# Fitting a small helical binder to a Veillonella DUF2577 protein

The starting design is a 64-residue, three-helix minibinder set against a DUF2577 family protein from Veillonella.

Target sequence: MEDWHALMANEFRNRDNPKPMGCILGKVQAIGDNWLVTIRNGTFKIDKTNGYICNQILRHEAEYTYEHSGTTTVGGCLGGPNTNYSSKGSGKLHIKPIWKVGDLVKVTPDESGQHYFIDDIVR

Starting binder: SHYHASILETVEIMVDFQRRYGKSIDEVEAVVRELVAEGFNIPSSERNFRRIRRQTRDAMAALQ

This is the structural model for those sequences.
Amino acid sequence: MEDWHALMANEFRNRDNPKPMGCILGKVQAIGDNWLVTIRNGTFKIDKTNGYICNQILRHEAEYTYEHSGTTTVGGCLGGPNTNYSSKGSGKLHIKPIWKVGDLVKVTPDESGQHYFIDDIVR
Amino acid sequence: SHYHASILETVEIMVDFQRRYGKSIDEVEAVVRELVAEGFNIPSSERNFRRIRRQTRDAMAALQ
Repeated sequence: MEDWHALMANEFRNRDNPKPMGCILGKVQAIGDNWLVTIRNGTFKIDKTNGYICNQILRHEAEYTYEHSGTTTVGGCLGGPNTNYSSKGSGKLHIKPIWKVGDLVKVTPDESGQHYFIDDIVR
Repeated sequence: SHYHASILETVEIMVDFQRRYGKSIDEVEAVVRELVAEGFNIPSSERNFRRIRRQTRDAMAALQ
């Protein structure tokens, strides 16, 4: 066994103690079907083979509700009696992908360190 | 104790040894395979070795 073999073994032993990997700063290099994020100043690539994009970054739908209430005069006439009103409704938003090339993203490795989640854009 | 290195960590170690010690990717991969055989818990399927090798090659190119 050469000396550098033993040094390499020690590097792997140093990762023996479980410390949770923290979140990692990534950069968007490409979007769309062949998306690409890099971490470690461009030296490690994350794509669809080893990563997942959180839904809020991608094109998705969101449901919303609203309520609005107040008082108004009946019929809009000057001097008419006041009444309370309440209005509520709901709908859907079609949200376009929120990321673009050059954006910084929060990256979270899974427990095994084999897959990476692209969580959100950071500014 | 667990010797569970992630793919990222394995790539970083292989890149470091290529750069600091002038080792080829084949030399460092051979040592990683030897460590797996000795019982180190490193991602060791052939699919994982292909991923590690690709990432390591790309990282070395990006560091030029």

Binder helices 1 and 2 cradle the target's N-terminal helix around Trp4, Met8 and Phe12. Helices 1 and 3 cover a second patch around target Phe44, flanked by salt bridges from binder Glu12 to target Arg40 and from binder Asp58 to target Lys45.

All structures and binding changes here come from a computational model, with nothing measured. Each candidate makes its swaps in the template, the best binder so far, and is compared with it.

## Around the target's strands

Q: Is predicted binding stronger or weaker with E12M/E34F?

A: Weaker. Binder Met12 lies against target Arg40, Thr43 and Phe44, but cannot form the salt bridge that Glu12 makes. Binder Glu34 only grazes target His5, and phenylalanine there finds no lasting partner. Binder Arg51 also loses its hydrogen bond to the target's Thr49 backbone. The new nonpolar contact may not repay these polar losses.

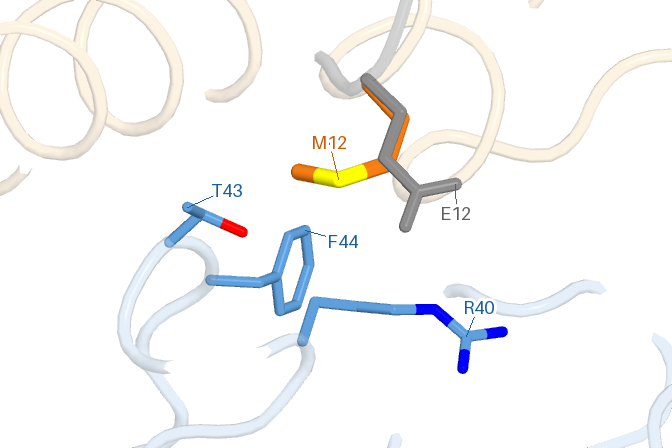
E12M beside target Arg40, Thr43 and Phe44, with the old side chain gray, the new one orange and target residues blue. In every panel, a dashed line is a polar contact in that particular model; the description keeps to bonds found in a majority of the models.

Q: Is H2F/E9M/Q55F harmful or helpful to the modelled complex?

A: Very harmful. The model cannot place this candidate reliably. In the template, binder His2 brushes target Asn17, binder Glu9 meets target Arg15, and binder Gln55 hydrogen-bonds to the target's Lys45 backbone. A phenylalanine side chain cannot make that bond, which is one possible cost.

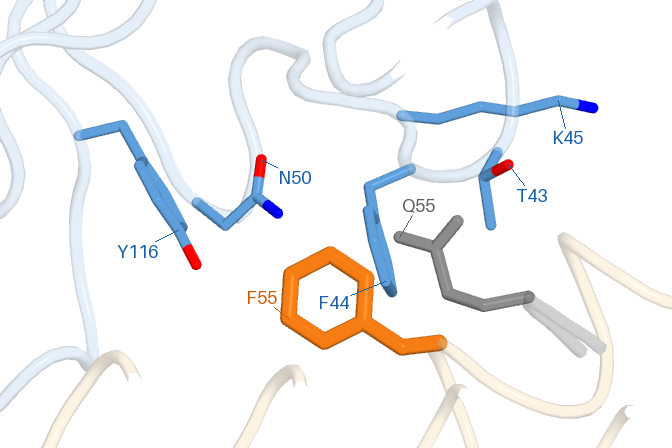
Q55F with target Thr43, Phe44 and Lys45.

Q: Can V11Y/E27L be regarded as beneficial for engaging the target?

A: No, it is predicted to be highly detrimental, and no dependable binding position emerges. The template rests Val11 on target Phe44 and Glu27 on target Trp4. Tyrosine may be too bulky for valine's place, though its effect cannot be separated from the lost charge.

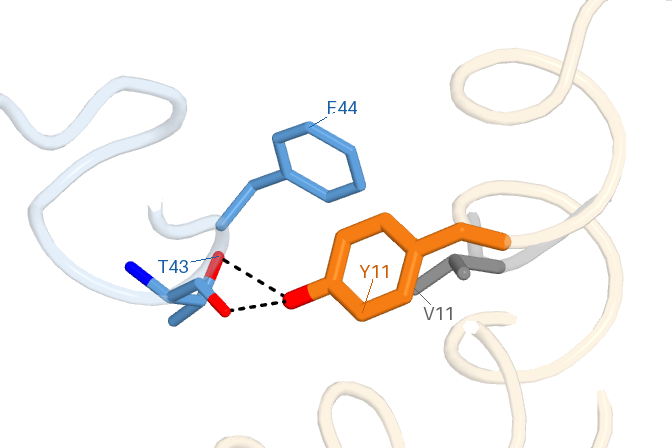
V11Y next to target Thr43 and Phe44.

Q: Does Q55E/A62V sacrifice predicted binding strength?

A: Yes, a great deal. Binder Glu55 keeps glutamine's contact with target Phe44 and its hydrogen bond to the target's Lys45 backbone, but no longer nestles against that lysine. Binder position 62 goes from skimming target Gly42 to touching Thr43, and binder Arg51 shifts its hydrogen bonding to the side chains of target Thr49 and Asn50. These modest changes do not explain so large a drop.

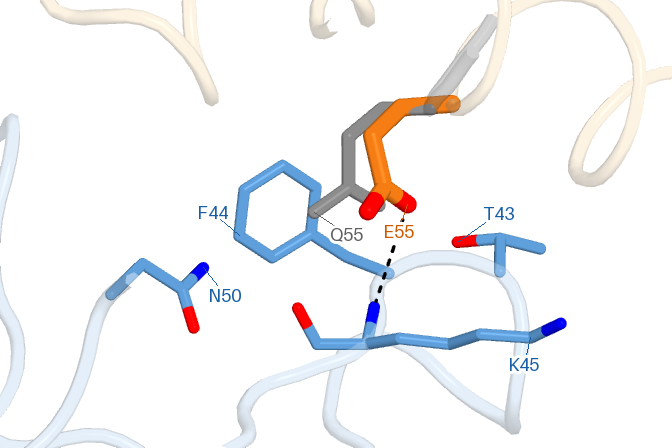
Q55E among target Phe44, Lys45 and Asn50.

Q: Which word fits the expected binding of L8Q/K23P, stronger or weaker?

A: Weaker, by far. The template tucks Leu8 against target Ile39, Arg40 and Phe44, and lays Lys23 on target Trp4. The candidate's placement is too uncertain to read new contacts. Polar glutamine probably suits the greasy patch poorly, and proline may constrain the binder's loop.

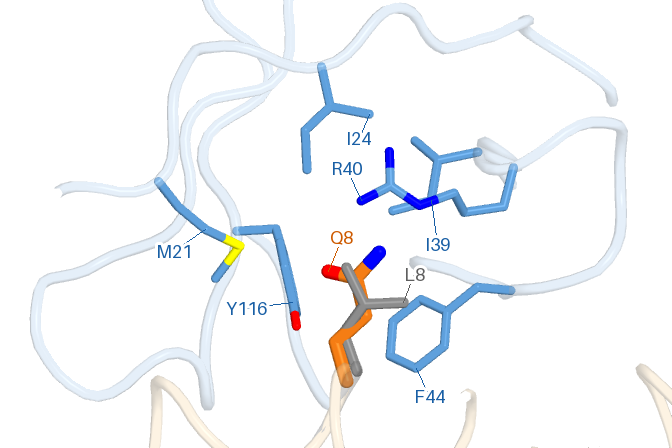
L8Q, laid onto the earlier design's pose, near target Ile39, Arg40 and Phe44.

Q: Does M14L/K23V/Q55R harm or help the predicted complex?

A: It harms it severely, leaving no trustworthy arrangement. The swaps replace binder Met14, faintly touching target Met8, binder Lys23 on target Trp4, and binder Gln55 on target Phe44 and Lys45. Arginine might be repelled by that lysine, but any of the swaps could contribute.

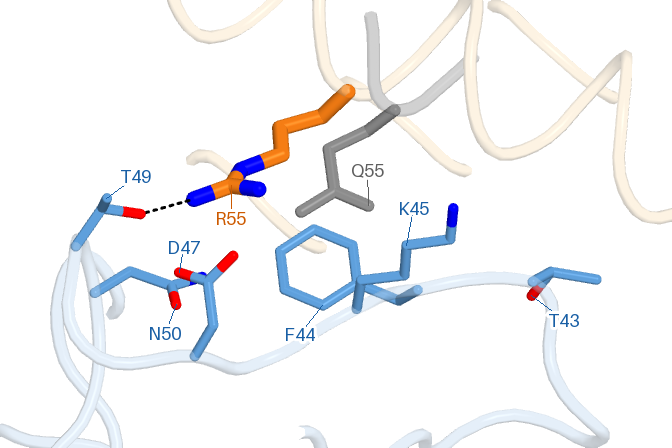
Q55R with target Phe44, Lys45, Asp47 and Asn50.

Q: Is A5L/L8V beneficial for engaging the target?

A: Yes, predicted binding improves, and this becomes the template. Where binder Ala5 reaches only target Phe12, leucine also reaches Arg15 and Pro18. Binder Val8 keeps the partners of Leu8 and adds target Met21 and Tyr116, so the shorter side chain may let the helix seat more closely. Binder Tyr3 and Ser6 pick up the target loop from Lys19 to Met21, while a few contacts elsewhere lapse. Neither swap can be credited alone.

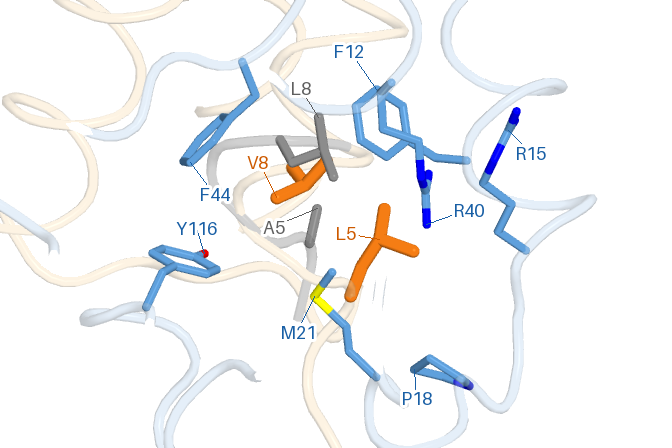
L8V and A5L amid target Phe12, Pro18, Met21, Phe44 and Tyr116.

## The target's helix and neighboring loops

Q: Does F17Y/F40L give up binding strength?

A: No, predicted strength is about preserved, and the template stays. Like Phe17, binder Tyr17 touches target Leu7 and Met8, and it adds hydrogen bonds to target Glu11 and the Leu7 backbone. Binder position 40 keeps target Phe12 but cedes target Arg13 to binder Leu35, and binder Tyr3 leaves the target loop. Gains and losses may cancel.

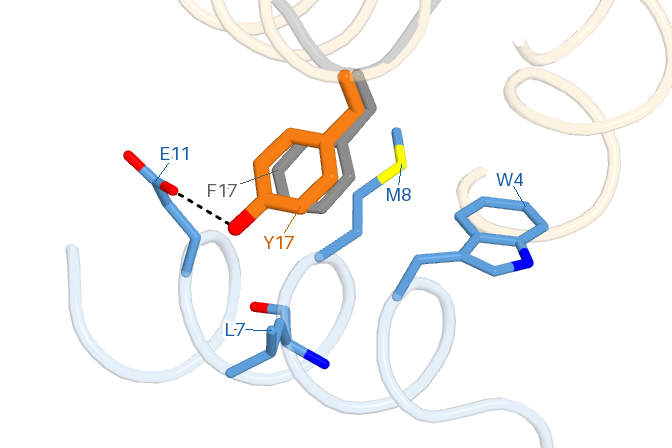
F17Y beside target Leu7, Met8 and Glu11.

Q: Should we expect stronger or weaker binding from E27R/A59I?

A: Much weaker, in the prediction. No convincing complex is found. The template sets Glu27 against target Trp4 and little Ala59 against target Thr43. The charge reversal could be responsible, as could a branched side chain where there may be room only for a methyl group.

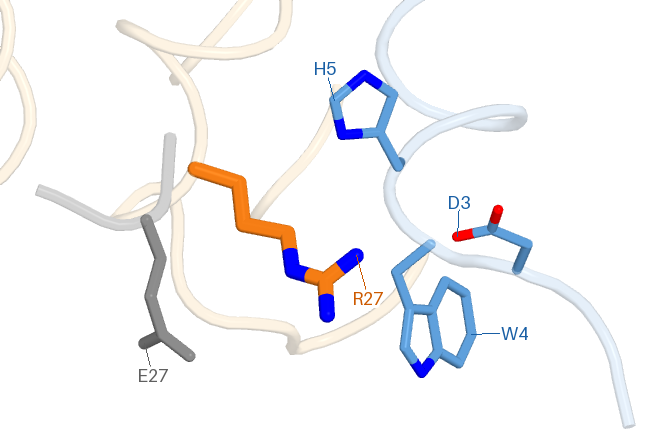
E27R near target Asp3, Trp4 and His5.

Q: Is L35V/R47Y harmful or helpful to the computed complex?

A: Neither; it is roughly neutral and is not carried forward. Binder Val35 covers target Ala9 and Phe12 as leucine does, suggesting some latitude in size. Neither arginine nor tyrosine at binder position 47 holds a consistent contact. Binder Tyr3 slips off target Lys19, and binder Val8 off target Arg40, at little apparent cost.

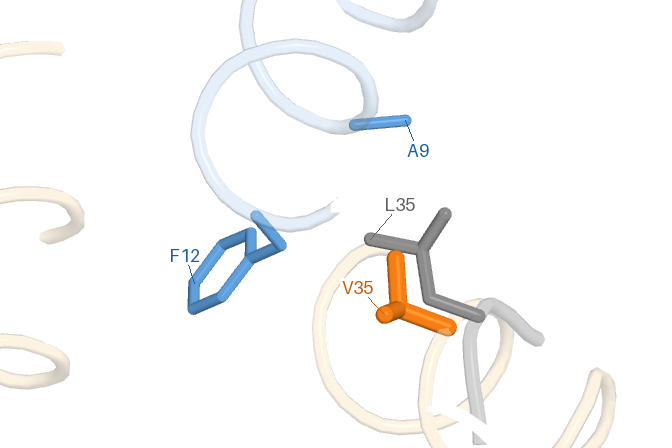
L35V facing target Ala9 and Phe12.

Q: Can F17L/L35I/R47Y be counted as beneficial?

A: Yes, it is predicted to bind better and becomes the template. Binder position 17 trades target Leu7 for Phe12 while keeping Met8 and Glu11. Binder Ile35 retains target Ala9 and Phe12, and binder Tyr47 just reaches target Gln114.

Elsewhere, binder Met14 replaces Leu5 on target Phe12, and binder His4 forms a backbone hydrogen bond with target Asn17 as binder Tyr3 lets go of the loop. A better fit around target Phe12 is plausible, though no swap is isolated.

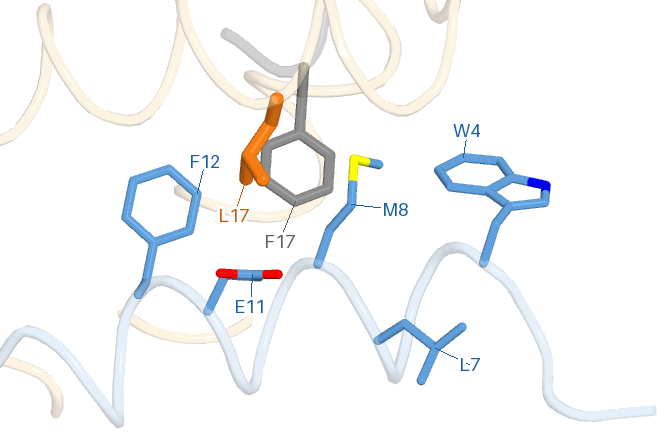
F17L with target Leu7, Met8, Glu11 and Phe12.

Q: Is computed binding strength sacrificed by R51Y/D58E/A59L?

A: Yes, heavily, and the binder's position becomes uncertain. In the template, binder Arg51 hydrogen-bonds to target Gln114, binder Asp58 pairs with target Lys45, and binder Ala59 meets target Thr43. Glutamate keeps the charge but changes its reach, and tyrosine cannot copy arginine's bonding. As with A59I, crowding is also possible.

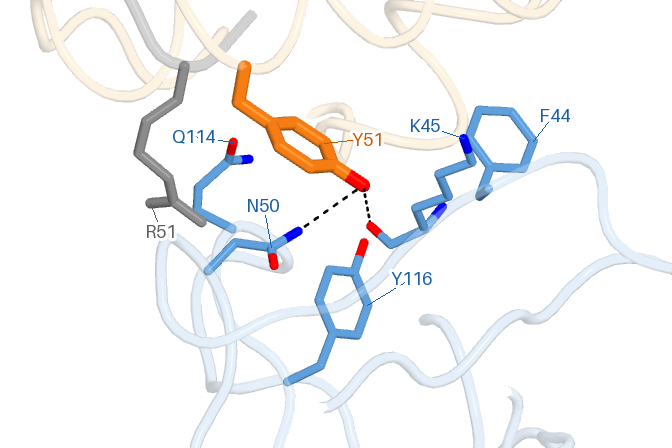
R51Y near target Asn50, Gln114 and Tyr116.

Q: Does H4A/I7L make modelled binding stronger or weaker?

A: Stronger, so it is the new template. Binder Leu7 keeps isoleucine's contact with target Phe44 and gains a backbone-to-backbone hydrogen bond with target Gly113. Binder Ala4 gives up histidine's hold on target Asp16 and Asn17, only brushing Pro18 and Ser112, but binder His2 and Ser1 step in with hydrogen bonds. The benefit may come from repositioning the chain more than from the new side chains' own contacts.

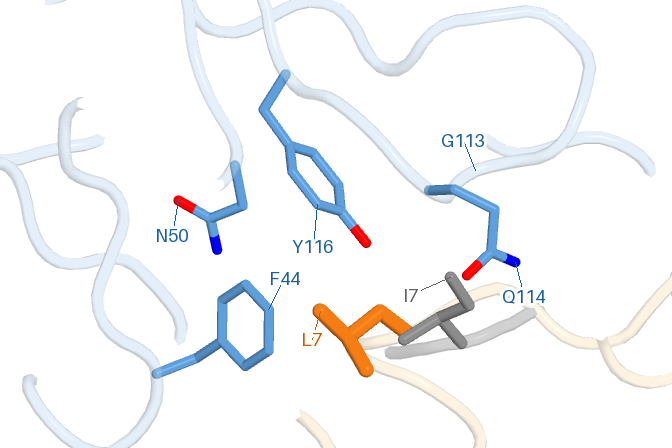
I7L beside target Phe44, Gly113 and Gln114.

## The contact faces of binder helices 1 and 2

Q: Is V31I/I35L harmful or helpful in the model?

A: Very harmful. Binder Ile31 touches target His5, Met8 and Ala9, just as valine does, and binder Leu35 adds target Arg13 to Ala9 and Phe12. Binder Glu34 loses its close fit with target His5, as does binder His2 with target Asp16. Extra bulk at position 31 may nudge the helices apart, but the contacts hardly account for the size of the effect.

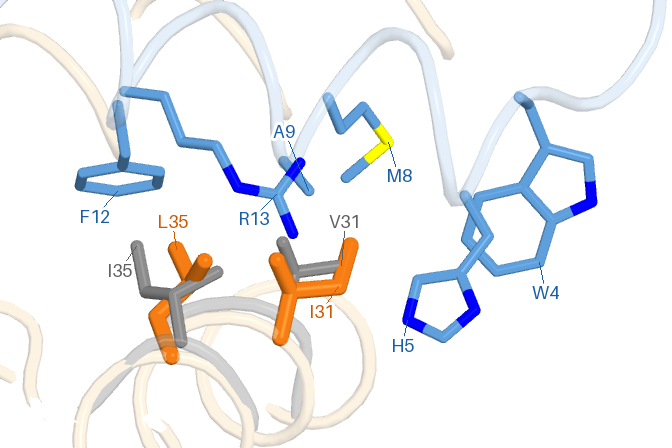
V31I and I35L along target His5, Met8, Ala9, Phe12 and Arg13.

Q: Does E12R/V31L/E38L benefit engagement of the target?

A: No, it is computed to be strongly detrimental. The salt bridges from binder Glu12 to target Arg40 and from binder Glu38 to target Arg13 disappear. Binder Arg12 brings positive charge near target Arg15 and Arg40, and binder Leu38 finds no stable partner. Binder position 31 trades target Ala9 for Trp4. Charge mismatch is a likely contributor.

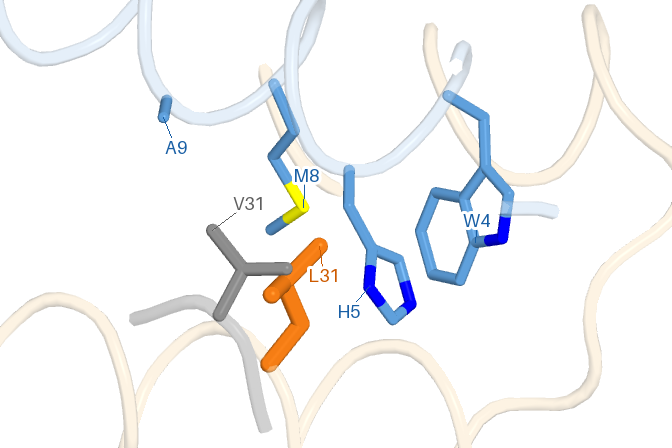
V31L against target Trp4, His5, Met8 and Ala9.

Q: Does E12Y/R51K cost binding strength?

A: Yes, the predicted loss is large. Binder Tyr12 only glances off target Arg40, where glutamate forms a salt bridge. Binder Lys51 hydrogen-bonds to target His115 in place of arginine's bonds to target Gln114. This again suggests that position 12 needs its negative charge, although every replacement comes with other swaps.

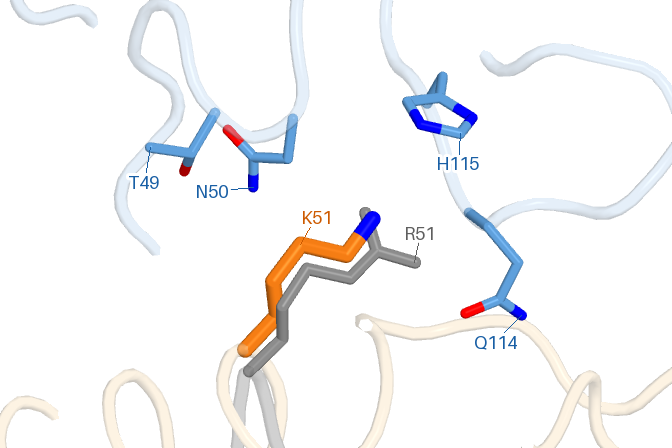
R51K with target Asn50, Gln114 and His115.

Q: Stronger or weaker: what is the prediction for D16P/V31I?

A: Far weaker. Binder Asp16 forms a salt bridge with target Arg15, despite sitting near the like-charged target Glu11. Proline makes no sustained contact and, lacking a backbone NH, may disturb helix 1. Binder position 31 exchanges target Ala9 for Trp4, and binder His2 releases target Asp16. Either swap could be at fault.

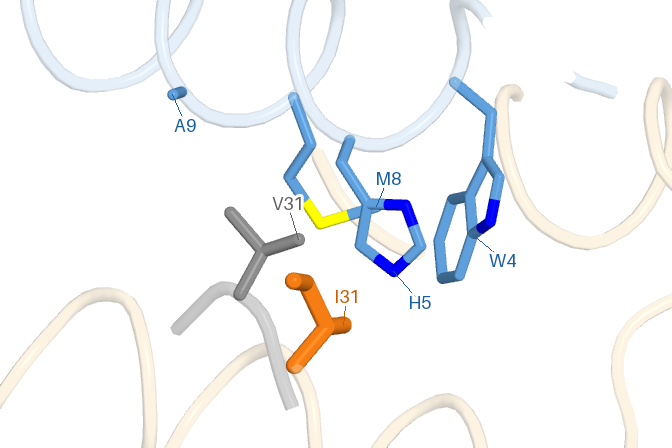
V31I beside target Trp4, His5, Met8 and Ala9.

Q: Is A4G/V8M/Y21G expected to harm or help the complex?

A: To harm it greatly. Binder Met8 extends to target Ile24 and Arg40, but binder Gly21 loses tyrosine's contacts with target Leu7 and Met8. Binder Gly4, like alanine, hardly meets the target, and binder Ser1 and His2 lose their hydrogen bonds. The flexible glycines may loosen both ends of helix 1, and methionine's longer reach need not mean a better fit.

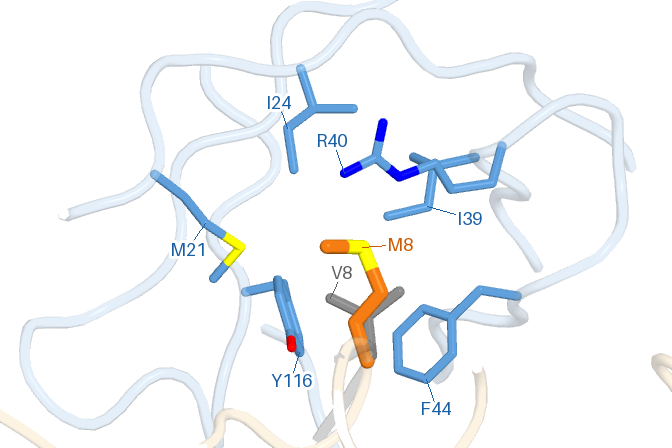
V8M among target Met21, Ile24, Ile39, Arg40, Phe44 and Tyr116.

## The whole interface

The best design carries H4A/A5L/I7L/L8V/F17L/L35I/R47Y. Its interface is modelled with confidence, and it is predicted to bind far better than the start.

Final binder: SHYALSLVETVEIMVDLQRRYGKSIDEVEAVVREIVAEGFNIPSSEYNFRRIRRQTRDAMAALQ

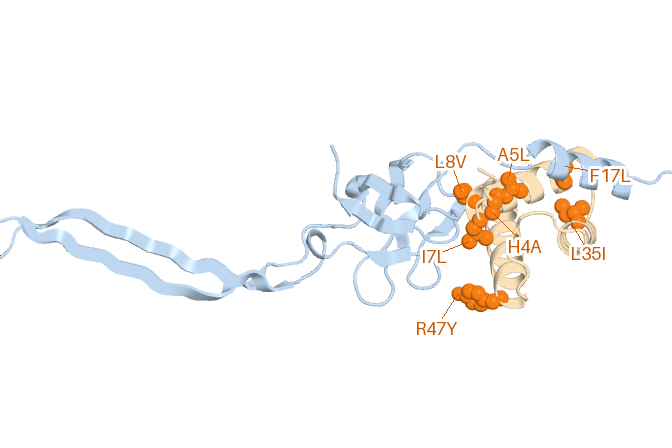
The final complex, with the target pale blue, the binder pale orange and side chains that differ from the start as orange spheres.

What does this target want? Because the swaps come in groups, the lessons for single positions are inferences. The predictions favor moderately sized aliphatic side chains on both hydrophobic patches. Binder Leu7, Val8 and Val11 surround target Phe44, while binder Leu17, Val31 and Ile35 cover target Met8, Ala9 and Phe12. Between the patches, binder Leu5 rests on target Pro18, and the binder's first residues hydrogen-bond to target Asp16 and Asn17.

Around the rim, the predictions favor acidic binder residues at 12, 38 and 58, facing target Arg40, Arg13 and Lys45 respectively. They also favor keeping the hydrogen bonds from binder Arg51 to target Gln114 and from binder Gln55 to the target's Lys45 backbone.

They argue against enlarging binder positions 11, 31 or 59, making position 8 polar, removing the negative charge at 12, and putting proline or glycine into helix 1.